Engineer: The target is an aspartyl protease family protein from a Candidatus Rokubacteria bacterium.

Target sequence: MGQFSIKLRIWPAHTPEKGQQLEFLVDTGAAYTVVPRSILDAIGCLPSTKRTVVLPDGREEIWDLTYIVMALGGEEAPTPCLMGPSNGLTLLGAVTLEQFGLGVDPLHRRLVPVRAPIA

Starting minibinder: MSRRFRRSLRNFWLRMKRFYRRFLRRHRHDHDKEKLKKLLRRKMRKLFREIKDEFPDIGEDMFESTILFFQAKLEEQ

Analyst: All structures and changes in binding here are computed predictions, not measurements.

Engineer: The first round puts valine in place of both Arg6 and Ser65 in the binder. What do those residues touch?

Analyst: Arg6 lies against the target's Ala94, Val95 and Glu98, forming a salt bridge with the last, and Ser65 meets its Tyr67. The modelled interface holds about level, so the starting design remains the baseline. Val6 retains the Val95 and Glu98 contacts, while Val65 adds Pro78. The salt bridge may be dispensable, or its loss may be offset.

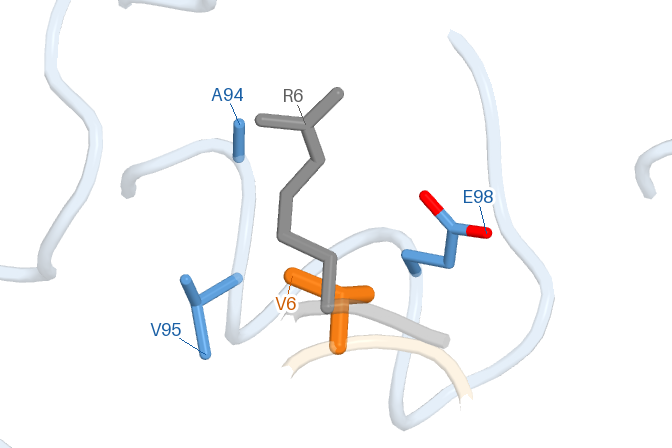
Valine in place of Arg6 near the target's Ala94, Val95 and Glu98, with the old side chain gray, the new orange and target residues blue. Throughout, dashed lines are the polar contacts of just the one model drawn; the description keeps to bonds found in a majority of the models.

Engineer: What about serine in place of Phe5 and aspartate in place of Leu9?

Analyst: Phe5 rests on the target's Tyr32 and Val95, and Leu9 on its Pro80 and Gln99. The modelled interface deteriorates sharply. Ser5 has no lasting contact, Asp9 sits near the target's like-charged Glu98, and the binder's Arg6 loses its salt bridge. Lost hydrophobic packing and repulsion probably both contribute.

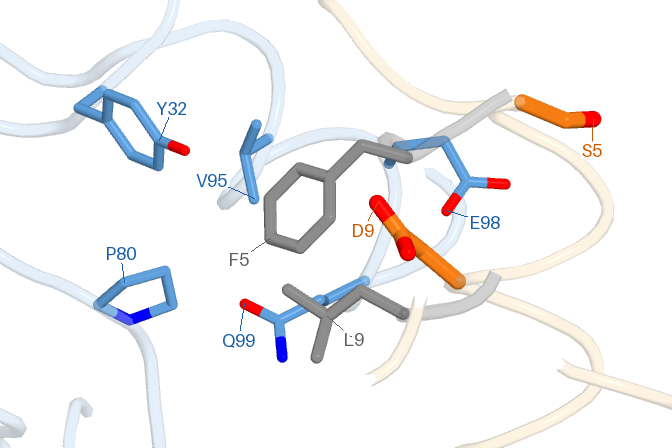
Serine in place of Phe5 and aspartate in place of Leu9, with the target's Tyr32, Pro80, Val95, Glu98 and Gln99.

Engineer: And glutamate in place of Leu9, with histidine in place of Trp13?

Analyst: Beside Leu9's site on the target's Pro80 and Gln99, the binder's Trp13 covers Ala77, Pro78 and Gln99. This design is far inferior by the score. The binder cannot be placed reliably, so there are no contacts to interpret. Making two neighbors on the first helix more polar plausibly weakens a hydrophobic anchor.

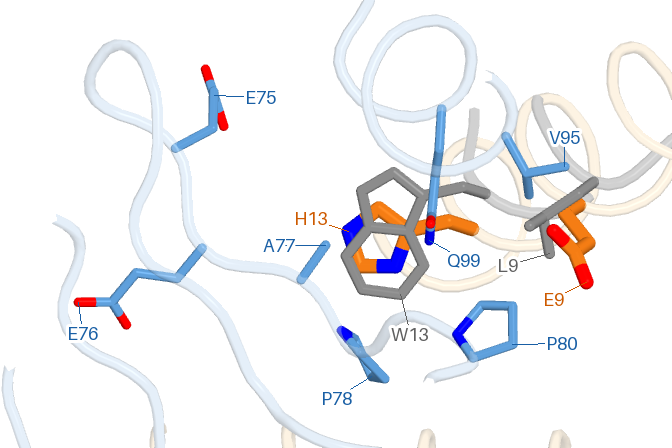
Glutamate in place of Leu9 and histidine in place of Trp13, with the target's Ala77, Pro78, Pro80 and Gln99.

Engineer: On the binder's third helix, how do tyrosine in place of Leu68 and tryptophan in place of Phe69 fare?

Analyst: Leu68 touches the target's Ala13, and Phe69 its Val69, Glu76 and Pro78. The modelled interface deteriorates badly. Tyr68 shifts to His14 and Trp69 adds Ala77, while the binder's Met62 loses Pro78. The bulkier pair may displace the helix, though the contacts give no clear explanation.

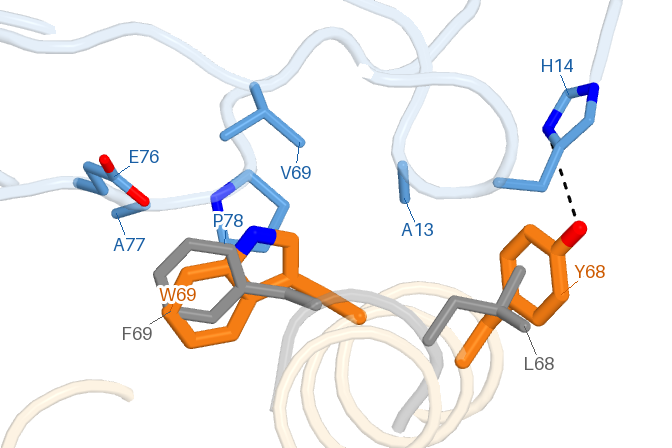
Tyrosine in place of Leu68 and tryptophan in place of Phe69, with the target's Ala13, His14, Val69 and Pro78.

Engineer: Suppose it is tyrosine in place of Met62 and lysine in place of Phe69.

Analyst: Met62 lies on the target's Tyr67 and Pro78, and Phe69 shares that proline. By the score, the pair is inferior. Tyr62 adds hydrogen bonds to Gln99 and the Pro78 backbone. Lys69 keeps the ring's partners, but the binder's Lys73 loses its salt bridge to Glu76. A flexible, charged chain may cover this patch less well than phenylalanine.

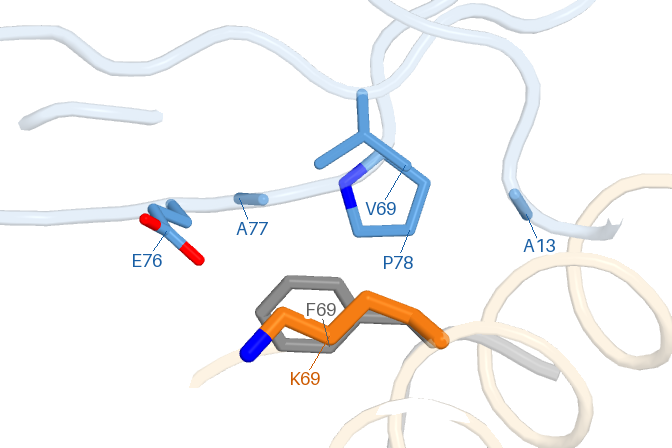
Lysine in place of Phe69, with the target's Val69, Glu76 and Pro78.

Engineer: What happens with glutamate in place of both Trp13 and Lys73?

Analyst: Trp13 spans the target's Ala77, Pro78 and Gln99, and Lys73 pairs with its Glu76. There is a large deterioration in the modelled interface. Glu13 only grazes the old site, and Glu73 faces a like charge. This acidic stretch of the target seems ill suited to more acid.

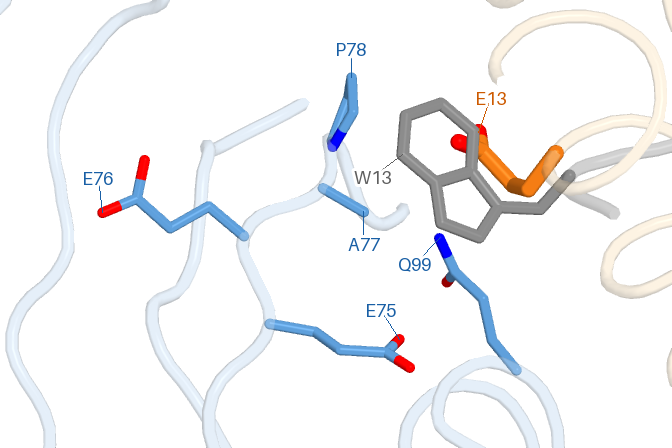
Glutamate in place of Trp13, with the target's Glu76, Ala77, Pro78 and Gln99.

Engineer: Next comes isoleucine in place of Leu9, with leucine in place of Met62.

Analyst: Leu9 contacts the target's Pro80 and Gln99, and Met62 its Tyr67 and Pro78. The result is comparable by the score, and the baseline stands. Ile9 trades Pro80 for Val95, and Leu62 keeps both partners. Both sites appear to tolerate a similarly sized hydrophobic residue.

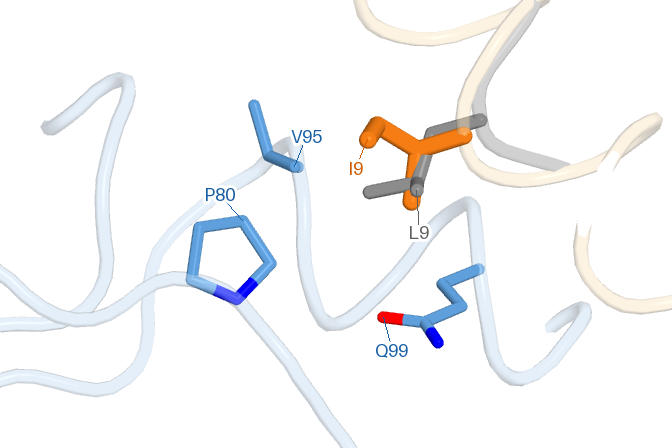
Isoleucine in place of Leu9, with the target's Pro80, Val95 and Gln99.

Engineer: And tyrosine in place of both Phe5 and Met62?

Analyst: Phe5 sits against the target's Tyr32 and Val95, and Met62 against its Tyr67 and Pro78. The modelled interface improves, and both changes enter the baseline. Tyr5 retains only Val95. Tyr62 preserves methionine's contacts and hydrogen bonds to Gln99 and the Pro78 backbone. Those bonds are a plausible source of the gain, which would implicate Lys69 in the earlier setback, but neither tyrosine is tested alone.

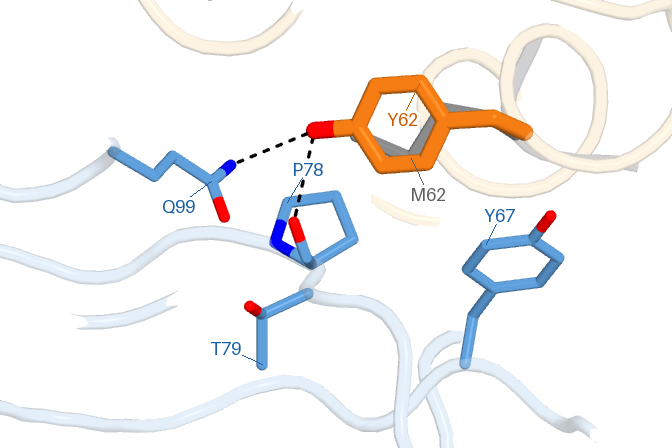
Tyrosine in place of Met62, with the target's Tyr67, Pro78 and Gln99.

Engineer: From there, what about glutamine in place of Lys17 and proline in place of Asp61?

Analyst: Lys17 forms a salt bridge with the target's Glu75, and Asp61 now hydrogen bonds to its Tyr67. This version is inferior by the score. Gln17 hardly reaches Glu75, and Pro61 touches Tyr67 without the bond. Either lost polar interaction could matter, as could proline's constraint on the helix.

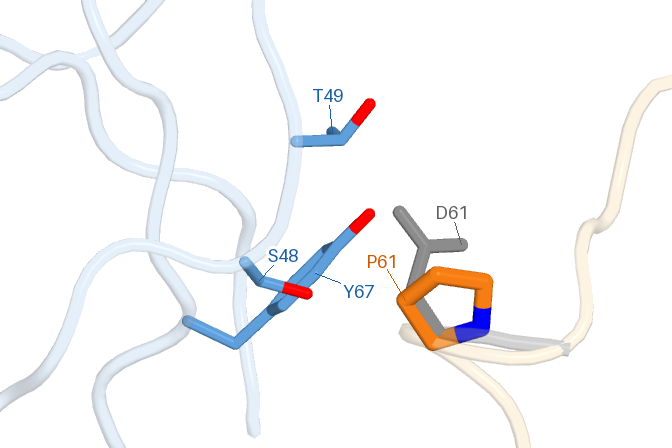
Proline in place of Asp61, with the target's Ser48, Thr49 and Tyr67.

Engineer: How about arginine in place of Met1 and isoleucine in place of Arg10?

Analyst: In the baseline, Met1 touches the target's Tyr32 and Arg10 donates a hydrogen bond to its Gln99 backbone. The modelled interface deteriorates. Arg1 finds no stable partner, and Ile10 leans on Glu98 and Gln99. Its side chain cannot donate a hydrogen bond, which may account for part of the decline.

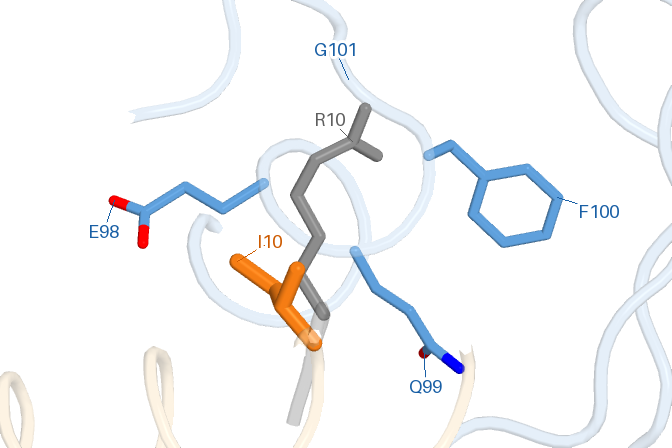
Isoleucine in place of Arg10, with the target's Glu98 and Gln99.

Engineer: And tryptophan in place of Arg10, alongside glutamate in place of Tyr62?

Analyst: Both old residues hydrogen bond to the target's Gln99, and Tyr62 also engages its Tyr67 and Pro78. The outcome is greatly inferior by the score. Trp10 meets Glu98 and Gly101, while Glu62 forms a salt bridge with Arg51 and a hydrogen bond with Tyr67. These apparently cannot replace the lost interactions with Gln99 and Pro78.

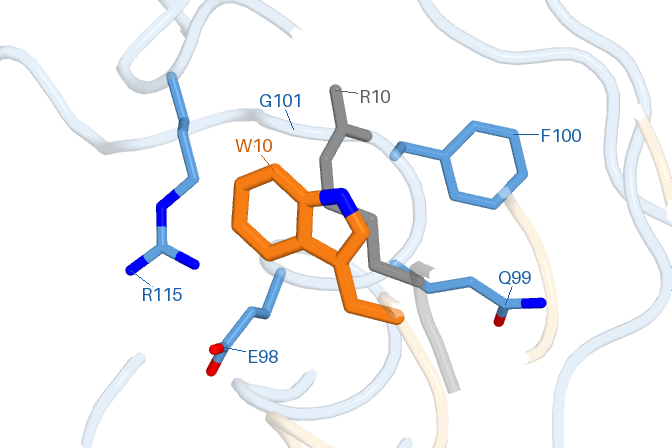
Tryptophan in place of Arg10, with the target's Glu98, Gln99 and Gly101.

Engineer: What follows from alanine in place of Ser8 and glutamine in place of Ser65?

Analyst: Ser8 has no persistent contact with the target, and Ser65 touches its Tyr67. The modelled interface improves, so both are carried forward. Ala8 still has no steady partner and Gln65 still meets Tyr67, leaving the gain unexplained by contacts. Both residues favor helices more than serine does, which might steady the binder.

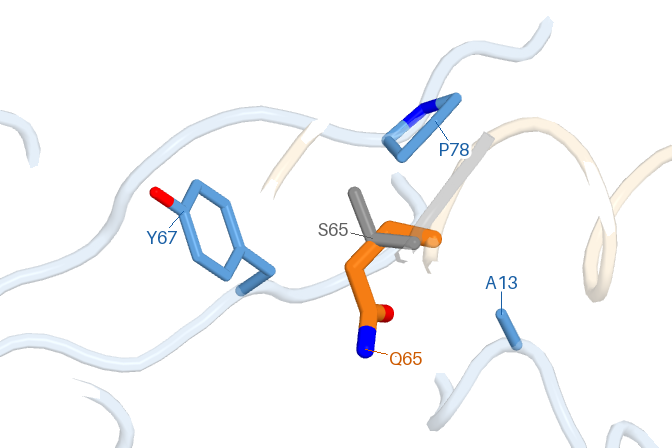
Glutamine in place of Ser65, with the target's Tyr67 and Pro78.

Engineer: Now take tyrosine in place of Leu68 and leucine in place of Ala72.

Analyst: Leu68 borders the target's Ala13 and His14, and Ala72 its Pro16. The modelled interface is essentially unchanged, and neither is kept. Tyr68 only brushes Ala13, while Leu72 reaches both His14 and Pro16, perhaps compensating. Since Tyr68 is tolerated here, Trp69 becomes the likelier cause of that earlier decline, although the surrounding residues differ.

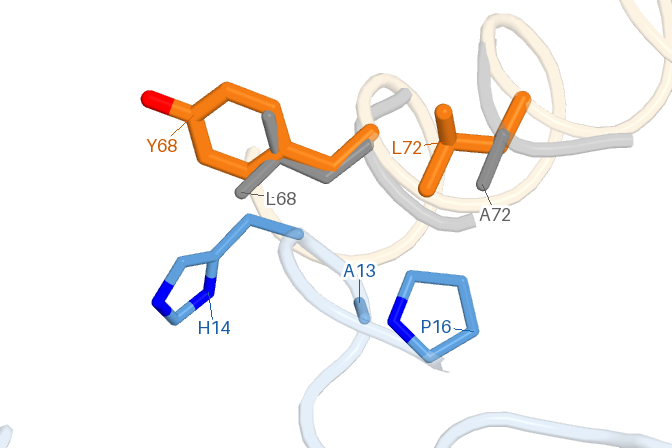
Tyrosine in place of Leu68 and leucine in place of Ala72, with the target's Ala13, His14 and Pro16.

Engineer: What about glutamate in place of Leu9 with proline in place of Lys73?

Analyst: Leu9 still rests on the target's Pro80 and Gln99, and Lys73 pairs with its Glu76. The modelled interface deteriorates severely, with no trustworthy binding position emerging. Proline may disrupt the third helix, and it removes a positive charge. Every design with an acid at binder position 9 fares badly, though always alongside another change.

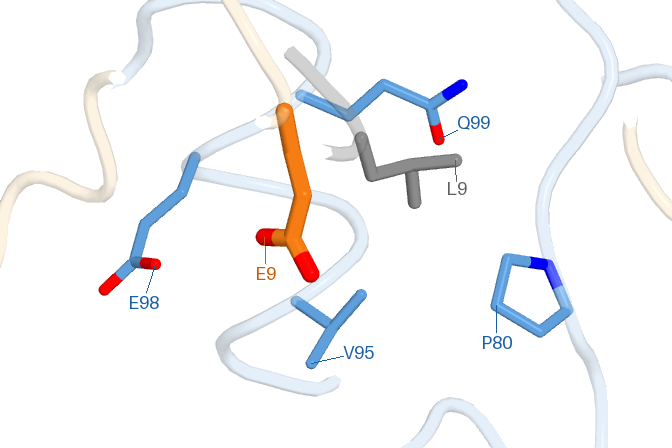
Glutamate in place of Leu9, with the target's Pro80, Val95, Glu98 and Gln99.

Engineer: And alanine in place of Arg6, with phenylalanine in place of Trp13?

Analyst: Arg6 has its salt bridge to the target's Glu98 and touches Ala94 and Val95, while Trp13 now covers Ala77 and Pro78. The pair is superior by the score and joins the baseline. Ala6 stays against Val95 and Glu98, and Phe13 adds Glu76. The binder's Arg3 gains Glu98, Tyr5 gains Pro80 and Gln65 gains Pro78, although Lys17 loses its salt bridge and Asp61 its bond to Ser48. The smaller side chains may let the helices seat more closely.

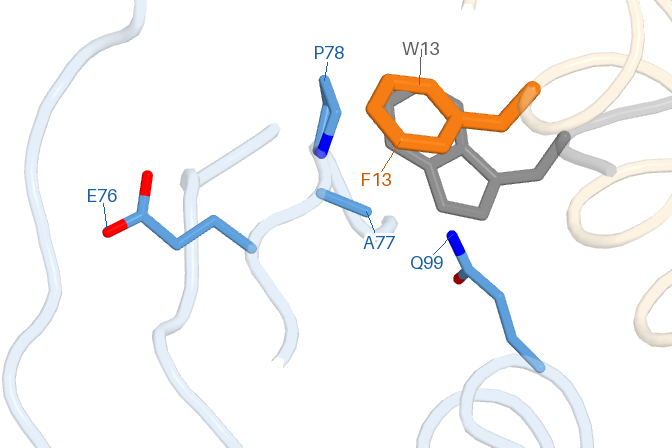
Phenylalanine in place of Trp13, with the target's Glu76, Ala77 and Pro78.

Engineer: How do arginine in place of Gln65 and tyrosine in place of Phe69 compare?

Analyst: Gln65 touches the target's Tyr67 and Pro78, and Phe69 its Val69, Glu76 and Pro78. The designs are about equal by the score, so the baseline stays. Arg65 keeps both partners, while Tyr69 gives up Pro78 and hydrogen bonds to Glu76, possibly an even trade.

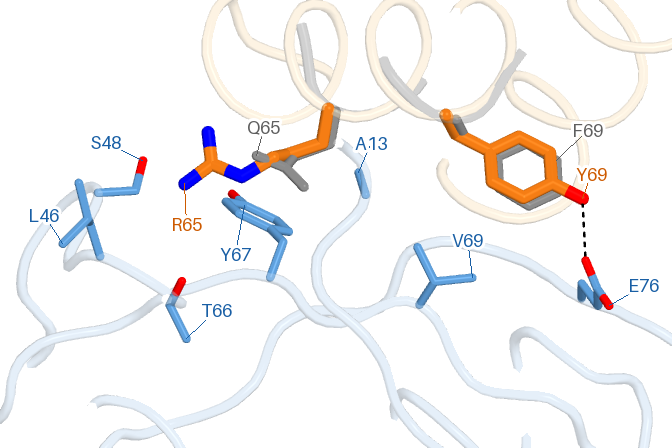
Arginine in place of Gln65 and tyrosine in place of Phe69, with the target's Tyr67, Val69 and Glu76.

Engineer: Which design is best overall?

Analyst: The one carrying Tyr5, Ala6, Ala8, Phe13, Tyr62 and Gln65. It is far superior to the start by the score, and its interface is predicted with confidence.

Final sequence: MSRRYARALRNFFLRMKRFYRRFLRRHRHDHDKEKLKKLLRRKMRKLFREIKDEFPDIGEDYFEQTILFFQAKLEEQ

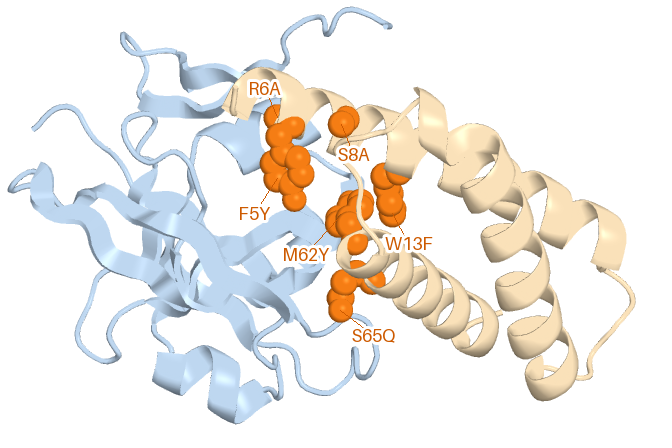
The final complex, with the target pale blue, the binder pale orange and side chains that differ from the start as orange spheres.

Engineer: So what does this target want from a binder?

Analyst: The predictions favor hydrophobic coverage around the target's Pro78, Pro80 and Val95, edged with hydrogen bonds. On the binder's first helix, that means an aromatic ring at 5, leucine or isoleucine at 9 and phenylalanine at 13. Alanine suffices at 6, and Arg10 reaches the target's Gln99 backbone.

On the third helix, they favor Tyr62, linking the target's Tyr67, Pro78 and Gln99, with glutamine or arginine at 65 and phenylalanine or tyrosine at 69. The binder's Asp61 and Lys73 supply polar partners for the target's Tyr67 and Glu76.

They disfavor acids at binder positions 9, 13, 62 and 73, serine at 5, histidine at 13, isoleucine or tryptophan at 10, lysine or tryptophan at 69, and proline at 61 or 73. Because all changes come in pairs, each preference remains an inference.